The surface this nanobody covers is mostly helical. One helix of the target, a Dabb family protein from Dyadobacter, offers a run of small side chains, while a neighboring helical stretch mixes charged residues with histidines and hydrophobic groups. Loops complete the site.

Target sequence: MFVHNVFFWLKEKDNEAAQQALLAGIKSLEAIESIESVYIGTPASTRRPVIDATYSFAEILVFADEAGHDVYQVHPLHKKFVEECAHLWEKVVIYDVEA

Starting nanobody: QVQLQESGGGLVQPGGSLRLSCAASGFTFGDHAMYWVRQAPEKGLEWVSTISVIFNFIYYKDSVKGRFTVSRDNAKNTLYLQMNSLKPEDAAQYYCAKRRLDGPDYYNFDENNIYRGQGTQVTVSS

The two are predicted to dock like this:
Amino acid sequence: MFVHNVFFWLKEKDNEAAQQALLAGIKSLEAIESIESVYIGTPASTRRPVIDATYSFAEILVFADEAGHDVYQVHPLHKKFVEECAHLWEKVVIYDVEA
Amino acid sequence: QVQLQESGGGLVQPGGSLRLSCAASGFTFGDHAMYWVRQAPEKGLEWVSTISVIFNFIYYKDSVKGRFTVSRDNAKNTLYLQMNSLKPEDAAQYYCAKRRLDGPDYYNFDENNIYRGQGTQVTVSS
């Protein structure tokens, strides 16, 4: 199992149009067939020094294996997402997990 | 090869208006999101506006929202930026841009990951 965890920080955190655009872009990736499960959200209410709640959106993608992730990375929909949305974020952090 | 040519800049007083144009060639214009970006002296590249294709949205930086209007004419391969109520902080070199997706750091929106033209200067002073 390969889990691709992506965290986005918007340049303009209170810009509602930017929020809606990034969310729409993230959701468009669900159509990529190699993805087994998708979880999309915002920071939960938990607060402790070790918790980073400063991101705007999280996207968690589950693949059967790394090959499914590689198909996702070169997929036309993924390239279009980056083309349309990358100007919206100031920072992206990715944690890839193999289980 | 991607070619972009901006025009329509000039000198205006605060509160004035300008209309920028961008002639595009070397790619299927109607299939790609297009951008306006700007750069003031000794400053980094700043995103201004996006006109989307897939999501059919138009996006603006907060400081220009309500004053600037982006539009495109796909039949003429032309991108436009109508700038109203111009402020001194809007003074910059303005570029139209298209994303480059073939580099290793394409997740960043910066000068290494866009195509742009020579730009057109917008000056706002009394």

Residues are numbered sequentially along each chain, without an antibody numbering scheme. Each trial mutates the template, meaning the best nanobody so far, and is judged against it. All the structures and outcomes here come from computation, and none has been checked at the bench.

Trial 1 makes I54L in CDR2, which is predicted to be tolerated. Like isoleucine, leucine rests against the target's K80 and E84, and the backbone hydrogen bond to E84 survives. The two isomers seem to do the same job, so the template stays as it is.

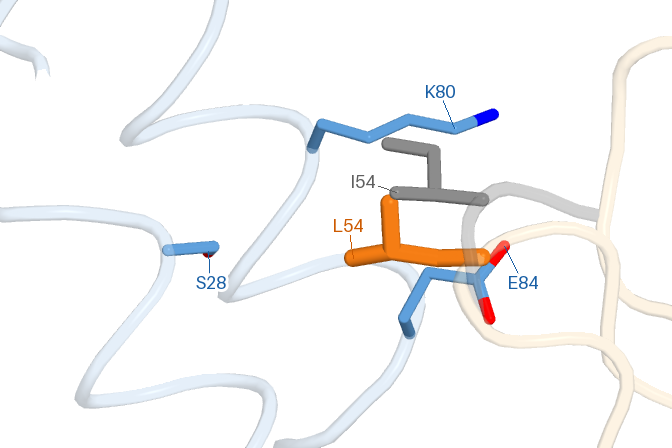
I54L beside target residues S28, K80 and E84, with the old side chain in gray, the new one in orange and the target's residues in blue. Only one of the repeated predictions is pictured each time, with dashes for its possible hydrogen bonds; some don't hold up in repeat predictions, and the text doesn't count them.

Trial 2 lengthens an acidic side chain in CDR1 with D31E, and predicted binding hardly moves. This position hydrogen-bonds to the target's K80 through its backbone, which either residue can supply. A hydrogen bond also appears between binder K65 and target N15, but the mutation is not kept.

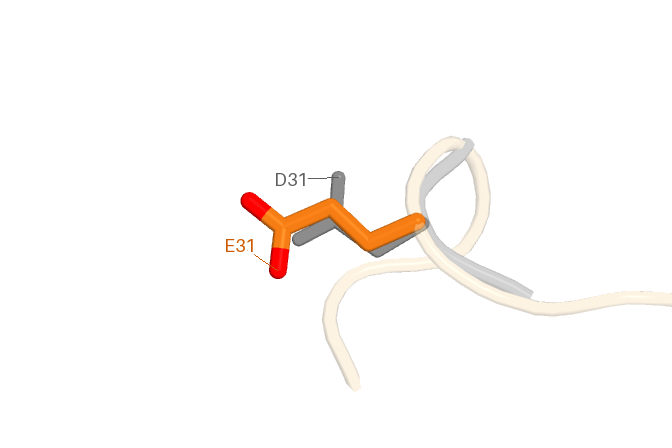
D31E, with no target residue near enough to be drawn.

Trial 3 combines A33Y in CDR1 with F109S in CDR3, giving a far poorer predicted binder. In the template, A33 lies against the target's E84 and F109 against its H87. The variant cannot be placed reliably on the target. Tyrosine may crowd a space suited to alanine, or serine may give up useful hydrophobic surface, but the two effects cannot be separated.

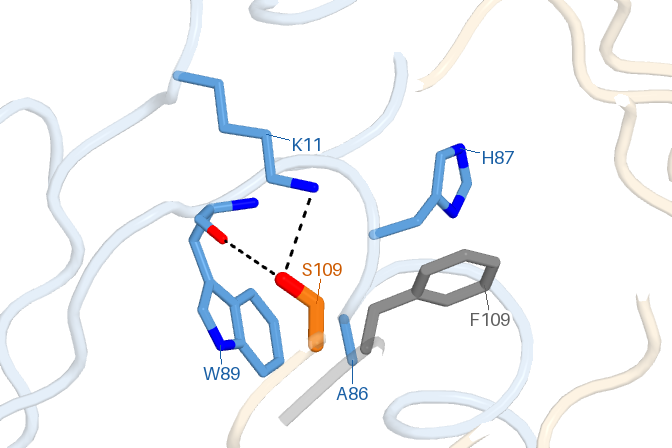
F109S with target residues K11, A86, H87 and W89.

Trial 4, F55R in CDR2, is predicted to be severely damaging. The phenylalanine ring lies across the target's A24, G25 and S28 and also reaches E84. Such small residues leave a shallow patch on a helix where a flat ring can settle. Arginine yields no dependable pose, plausibly because its charge is costly to bury there, even near a glutamate.

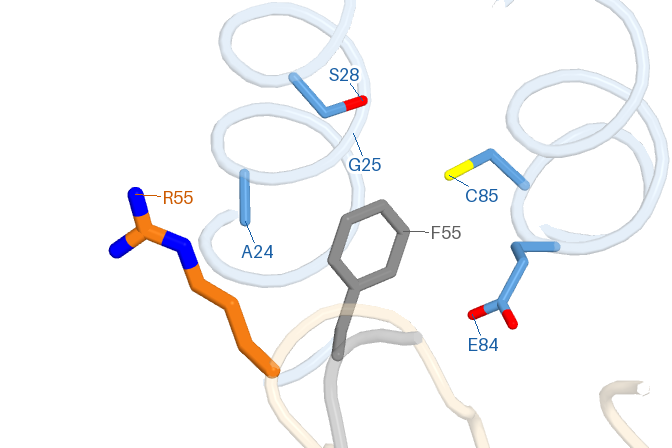
F55R with target residues A24, G25, S28, E84 and C85.

Trial 5 brings R99N to CDR3, leaving the modelled interaction about as strong as before. Asparagine leans on the target's E83 as arginine does, which suggests that the positive charge adds little. Elsewhere, binder D62 loses its hydrogen bond to target N15, and binder L101 loses touch with target K79. The template keeps R99.

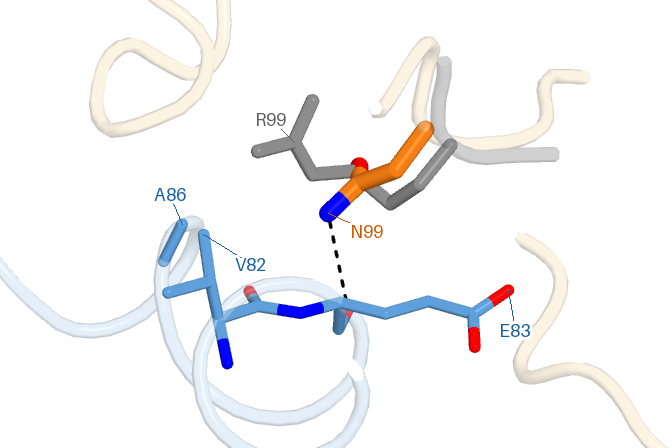
R99N with target residues V82, E83 and A86.

In trial 6, T50F in CDR2 and L101D in CDR3 together are expected to reduce affinity. T50 both touches and hydrogen-bonds to the target's H87, while L101 sits against the target's K79 and E83. Phenylalanine removes the hydroxyl and adds bulk, and aspartate puts a negative charge near E83. Either could be responsible, and the variant's pose is too uncertain to say more.

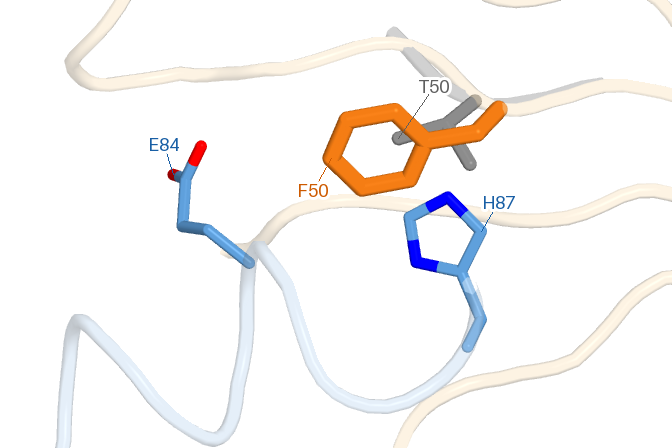
T50F with target residues E84 and H87.

Trial 7 pairs Y35M in CDR1 with V53I in CDR2, a combination predicted to be tolerated. Methionine keeps the contact with the target's H87 but lacks tyrosine's hydrogen bond to the backbone of target E83. Position 53 still bonds to target E84 through its own backbone. With no clear gain, neither mutation is carried forward.

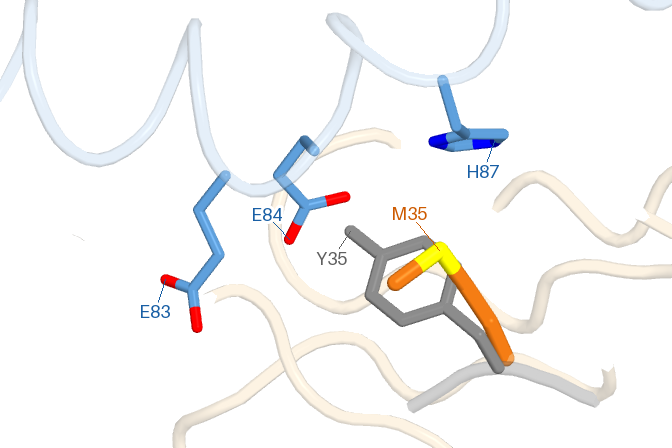
Y35M with target residues E83, E84 and H87.

Trial 8 makes Y35F, and the modelled interaction gets stronger. The ring stays against the target's H87, the hydrogen bond to the E83 backbone goes, and binder K65 picks up one to target N15. A buried hydroxyl has to shed its water, so perhaps this one's bond does not repay that cost. F35 becomes part of the template.

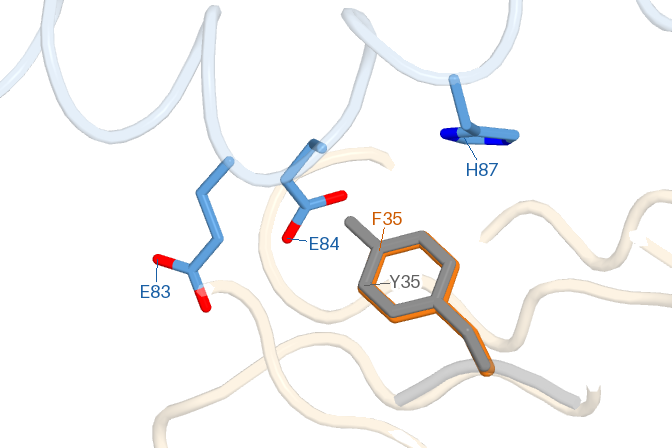
Y35F with target residues E83, E84 and H87.

Trial 9 introduces A33N in CDR1 and Y59F in CDR2, which are predicted to diminish binding sharply. Beforehand, A33 touches the target's E84 and Y59 its A17 and A21; afterward, no trustworthy pose emerges. As in trial 3, a larger residue at 33 accompanies a large loss. That hints at a tight space, although the missing Y59 hydroxyl could matter too.

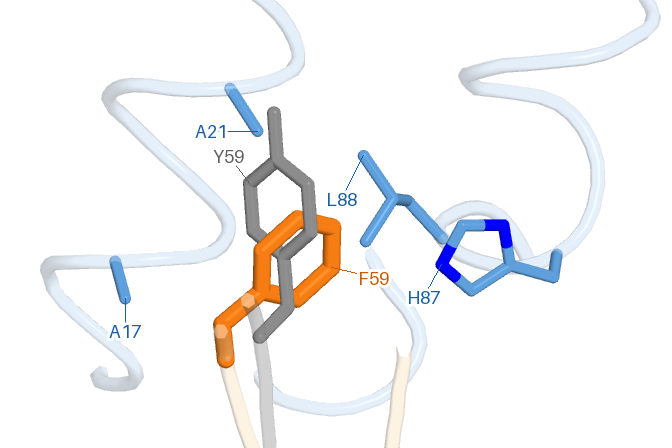
Y59F with target residues A17, A21, H87 and L88.

Trial 10, H32V in CDR1, has little effect on expected affinity. Histidine hydrogen-bonds to the target's E83, whereas valine only grazes K80 and E83. The bond from binder K65 to target N15 also disappears. Neither bond appears essential, and the template is unchanged.

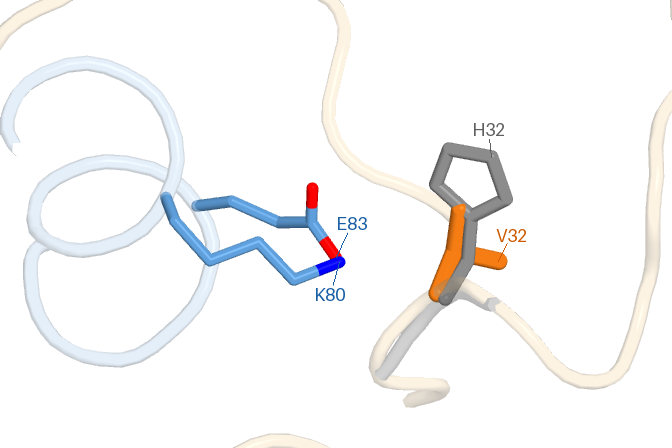
H32V with target residues K80 and E83.

With F35R in trial 11, the modelled interaction gets much weaker. The ring that lies against the target's H87 is gone, and the variant has no well-defined placement. Arginine might look like a partner for the target's nearby E83 and E84, but designs with tyrosine, methionine or phenylalanine here all fare better, suggesting a sheltered spot that suits uncharged side chains.

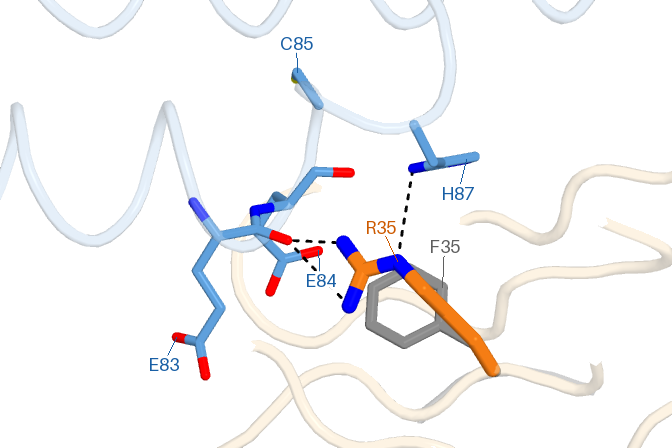
F35R with target residues E83, E84, C85 and H87.

Trial 12 puts two aromatics into CDR3, R99F and P104Y, and the result is a comparable predicted binder. F99 spreads over the target's V82, E83 and A86, where arginine touches only E83. Position 104 makes no consistent contact as either residue. The broader contact brings no net benefit in this pair, and both mutations are left behind.

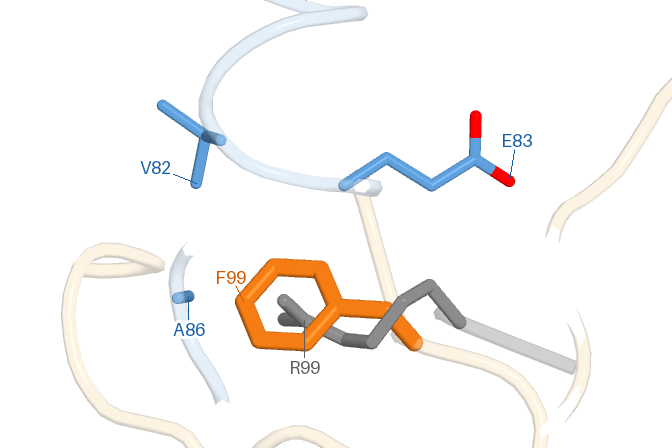
R99F with target residues V82, E83 and A86.

Trial 13 makes V53T in CDR2, which is predicted to be neutral. Threonine has valine's shape but carries a hydroxyl, adding hydrogen bonds to the target's K80 and E84 while keeping the backbone bond to E84. Meanwhile, binder I54 loses its backbone bond to target E84, and binder K65 its bond to target N15. Gains and losses may cancel, and V53 stays.

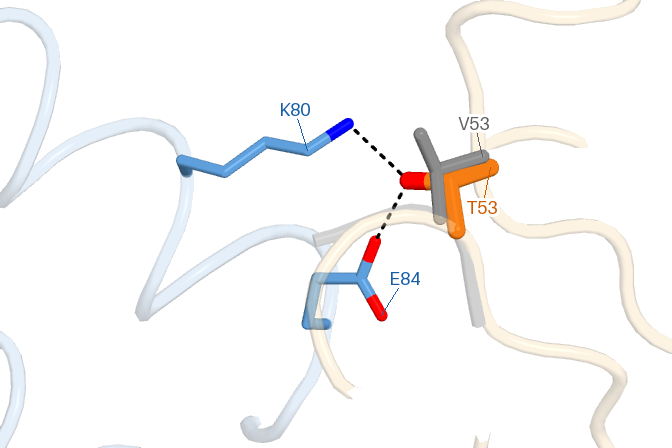
V53T with target residues K80 and E84.

In trial 14, H32Y leaves predicted binding about level. Tyrosine rests on the target's E83 in place of histidine's hydrogen bond, and binder Y59 gains a hydrogen bond to target H87. Taken with the valine result, this marks position 32 as fairly permissive. The template retains histidine.

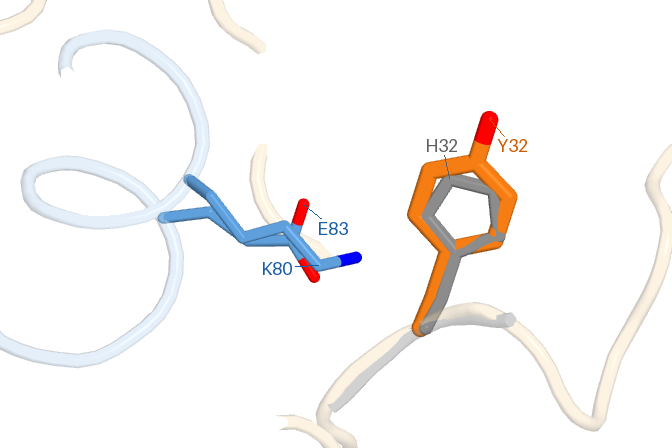
H32Y with target residues K80 and E83.

Trial 15, F109L in CDR3, is predicted to be advantageous. Phenylalanine sits against the target's H87, while the smaller leucine settles on A86. Over in CDR2, F55 gains contact with target F81 and a backbone hydrogen bond to target E84, though Y59 slips off target A21. These shifts suggest that leucine lets the nanobody seat itself a little differently. L109 joins the template.

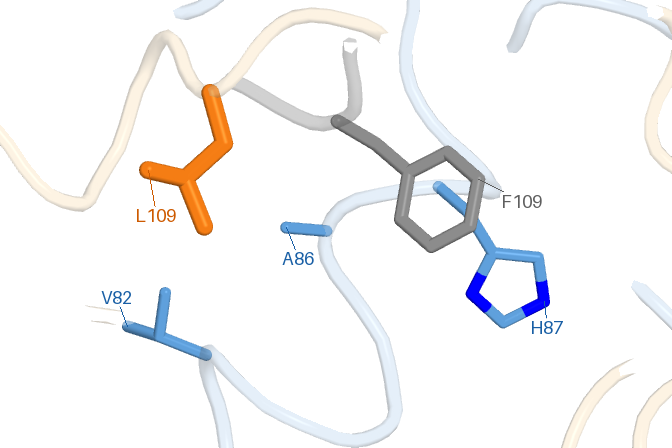
F109L with target residues V82, A86 and H87.

Trial 16 combines G30S in CDR1 with Y107R in CDR3, and the pair is predicted to boost binding. Position 30 has no lasting contact before or after. Y107 touches the target's H78, W89 and V92 and hydrogen-bonds to H78 and, through its backbone, W89; R107 simply lies against the target's Q73. Elsewhere, binder L109 now reaches target W89, and binder E111 forms a salt bridge with target K11. A rearranged CDR3 may outweigh the lost tyrosine contacts, but neither mutation can be credited alone. Both enter the template.

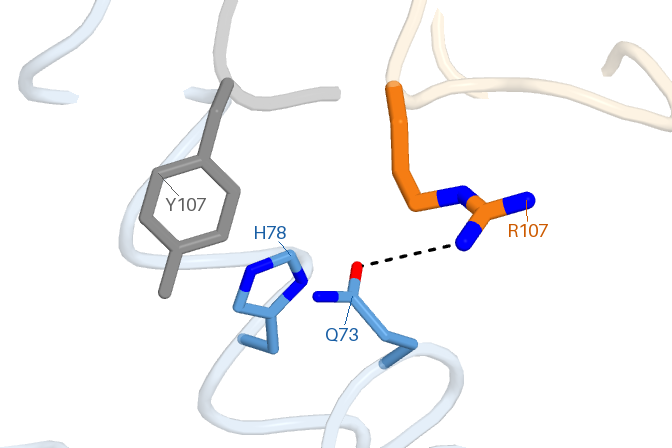
Y107R with target residues Q73 and H78, the earlier binder superimposed on the variant's pose.

Trial 17 makes I54K in CDR2, which is expected to reduce affinity greatly. Isoleucine lies against the target's K80 and E84 and bonds to E84 through its backbone, while the lysine variant finds no reliable pose. Since leucine is tolerated, this spot probably calls for a hydrophobic group against the carbon stems of those target side chains. Lysine would also bring a like charge close to K80. The template keeps I54.

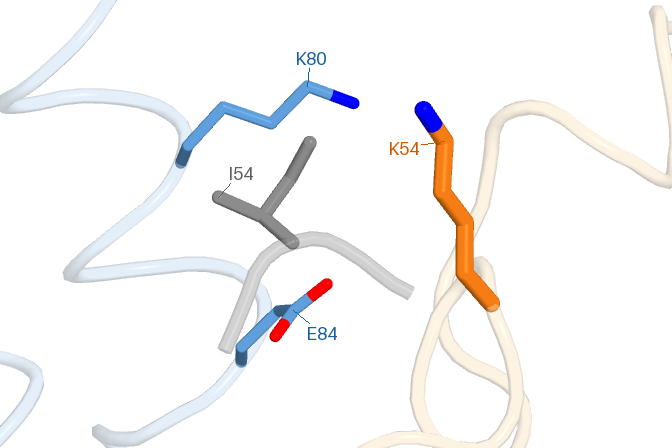
I54K with target residues K80 and E84, the variant superimposed on the earlier design's pose.

The best design overall comes from trial 16 and carries G30S, Y35F, Y107R and F109L. It is a far better predicted binder than the starting nanobody, although its interface is modelled with only moderate confidence.

Final nanobody: QVQLQESGGGLVQPGGSLRLSCAASGFTFSDHAMFWVRQAPEKGLEWVSTISVIFNFIYYKDSVKGRFTVSRDNAKNTLYLQMNSLKPEDAAQYYCAKRRLDGPDYRNLDENNIYRGQGTQVTVSS

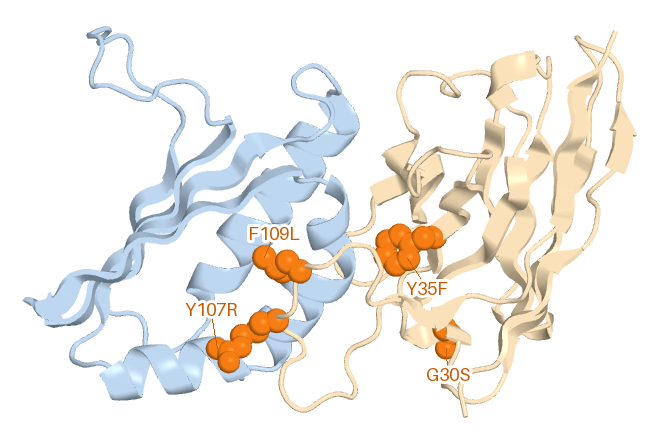
The final complex, with the target in pale blue, the binder in pale orange and the side chains that differ from the start as orange spheres.

For this target, the predictions favor a binder that covers the helical stretch from K80 to H87 with largely uncharged side chains, despite the charges along it. The target's H87 is met by binder F35, W47, T50 and Y59, with phenylalanine the best residue tried at 35. The target's E84 takes hydrogen bonds from binder S52 and the CDR2 backbone. Beside those bonds, the models favor an aliphatic residue at binder position 54 and the F55 ring lying over the target's G25 and S28.

In CDR3, leucine is preferred to phenylalanine at 109, and R107 is favored in company with S30, an arrangement in which binder E111 pairs with target K11. Framework residues Y60, K61 and D62 add polar contacts with the target's E12 and N15, though no trial tests them. Binder positions 31, 32, 53 and 99 accept the substitutions tried with little predicted change, even when contacts are added.

The predictions argue most clearly against a positive charge at binder positions 35, 54 or 55, however inviting the target's glutamates look. More tentatively, since the evidence comes from paired mutations, they favor keeping 33 and 50 small, 59 a tyrosine, and 101 and 109 hydrophobic.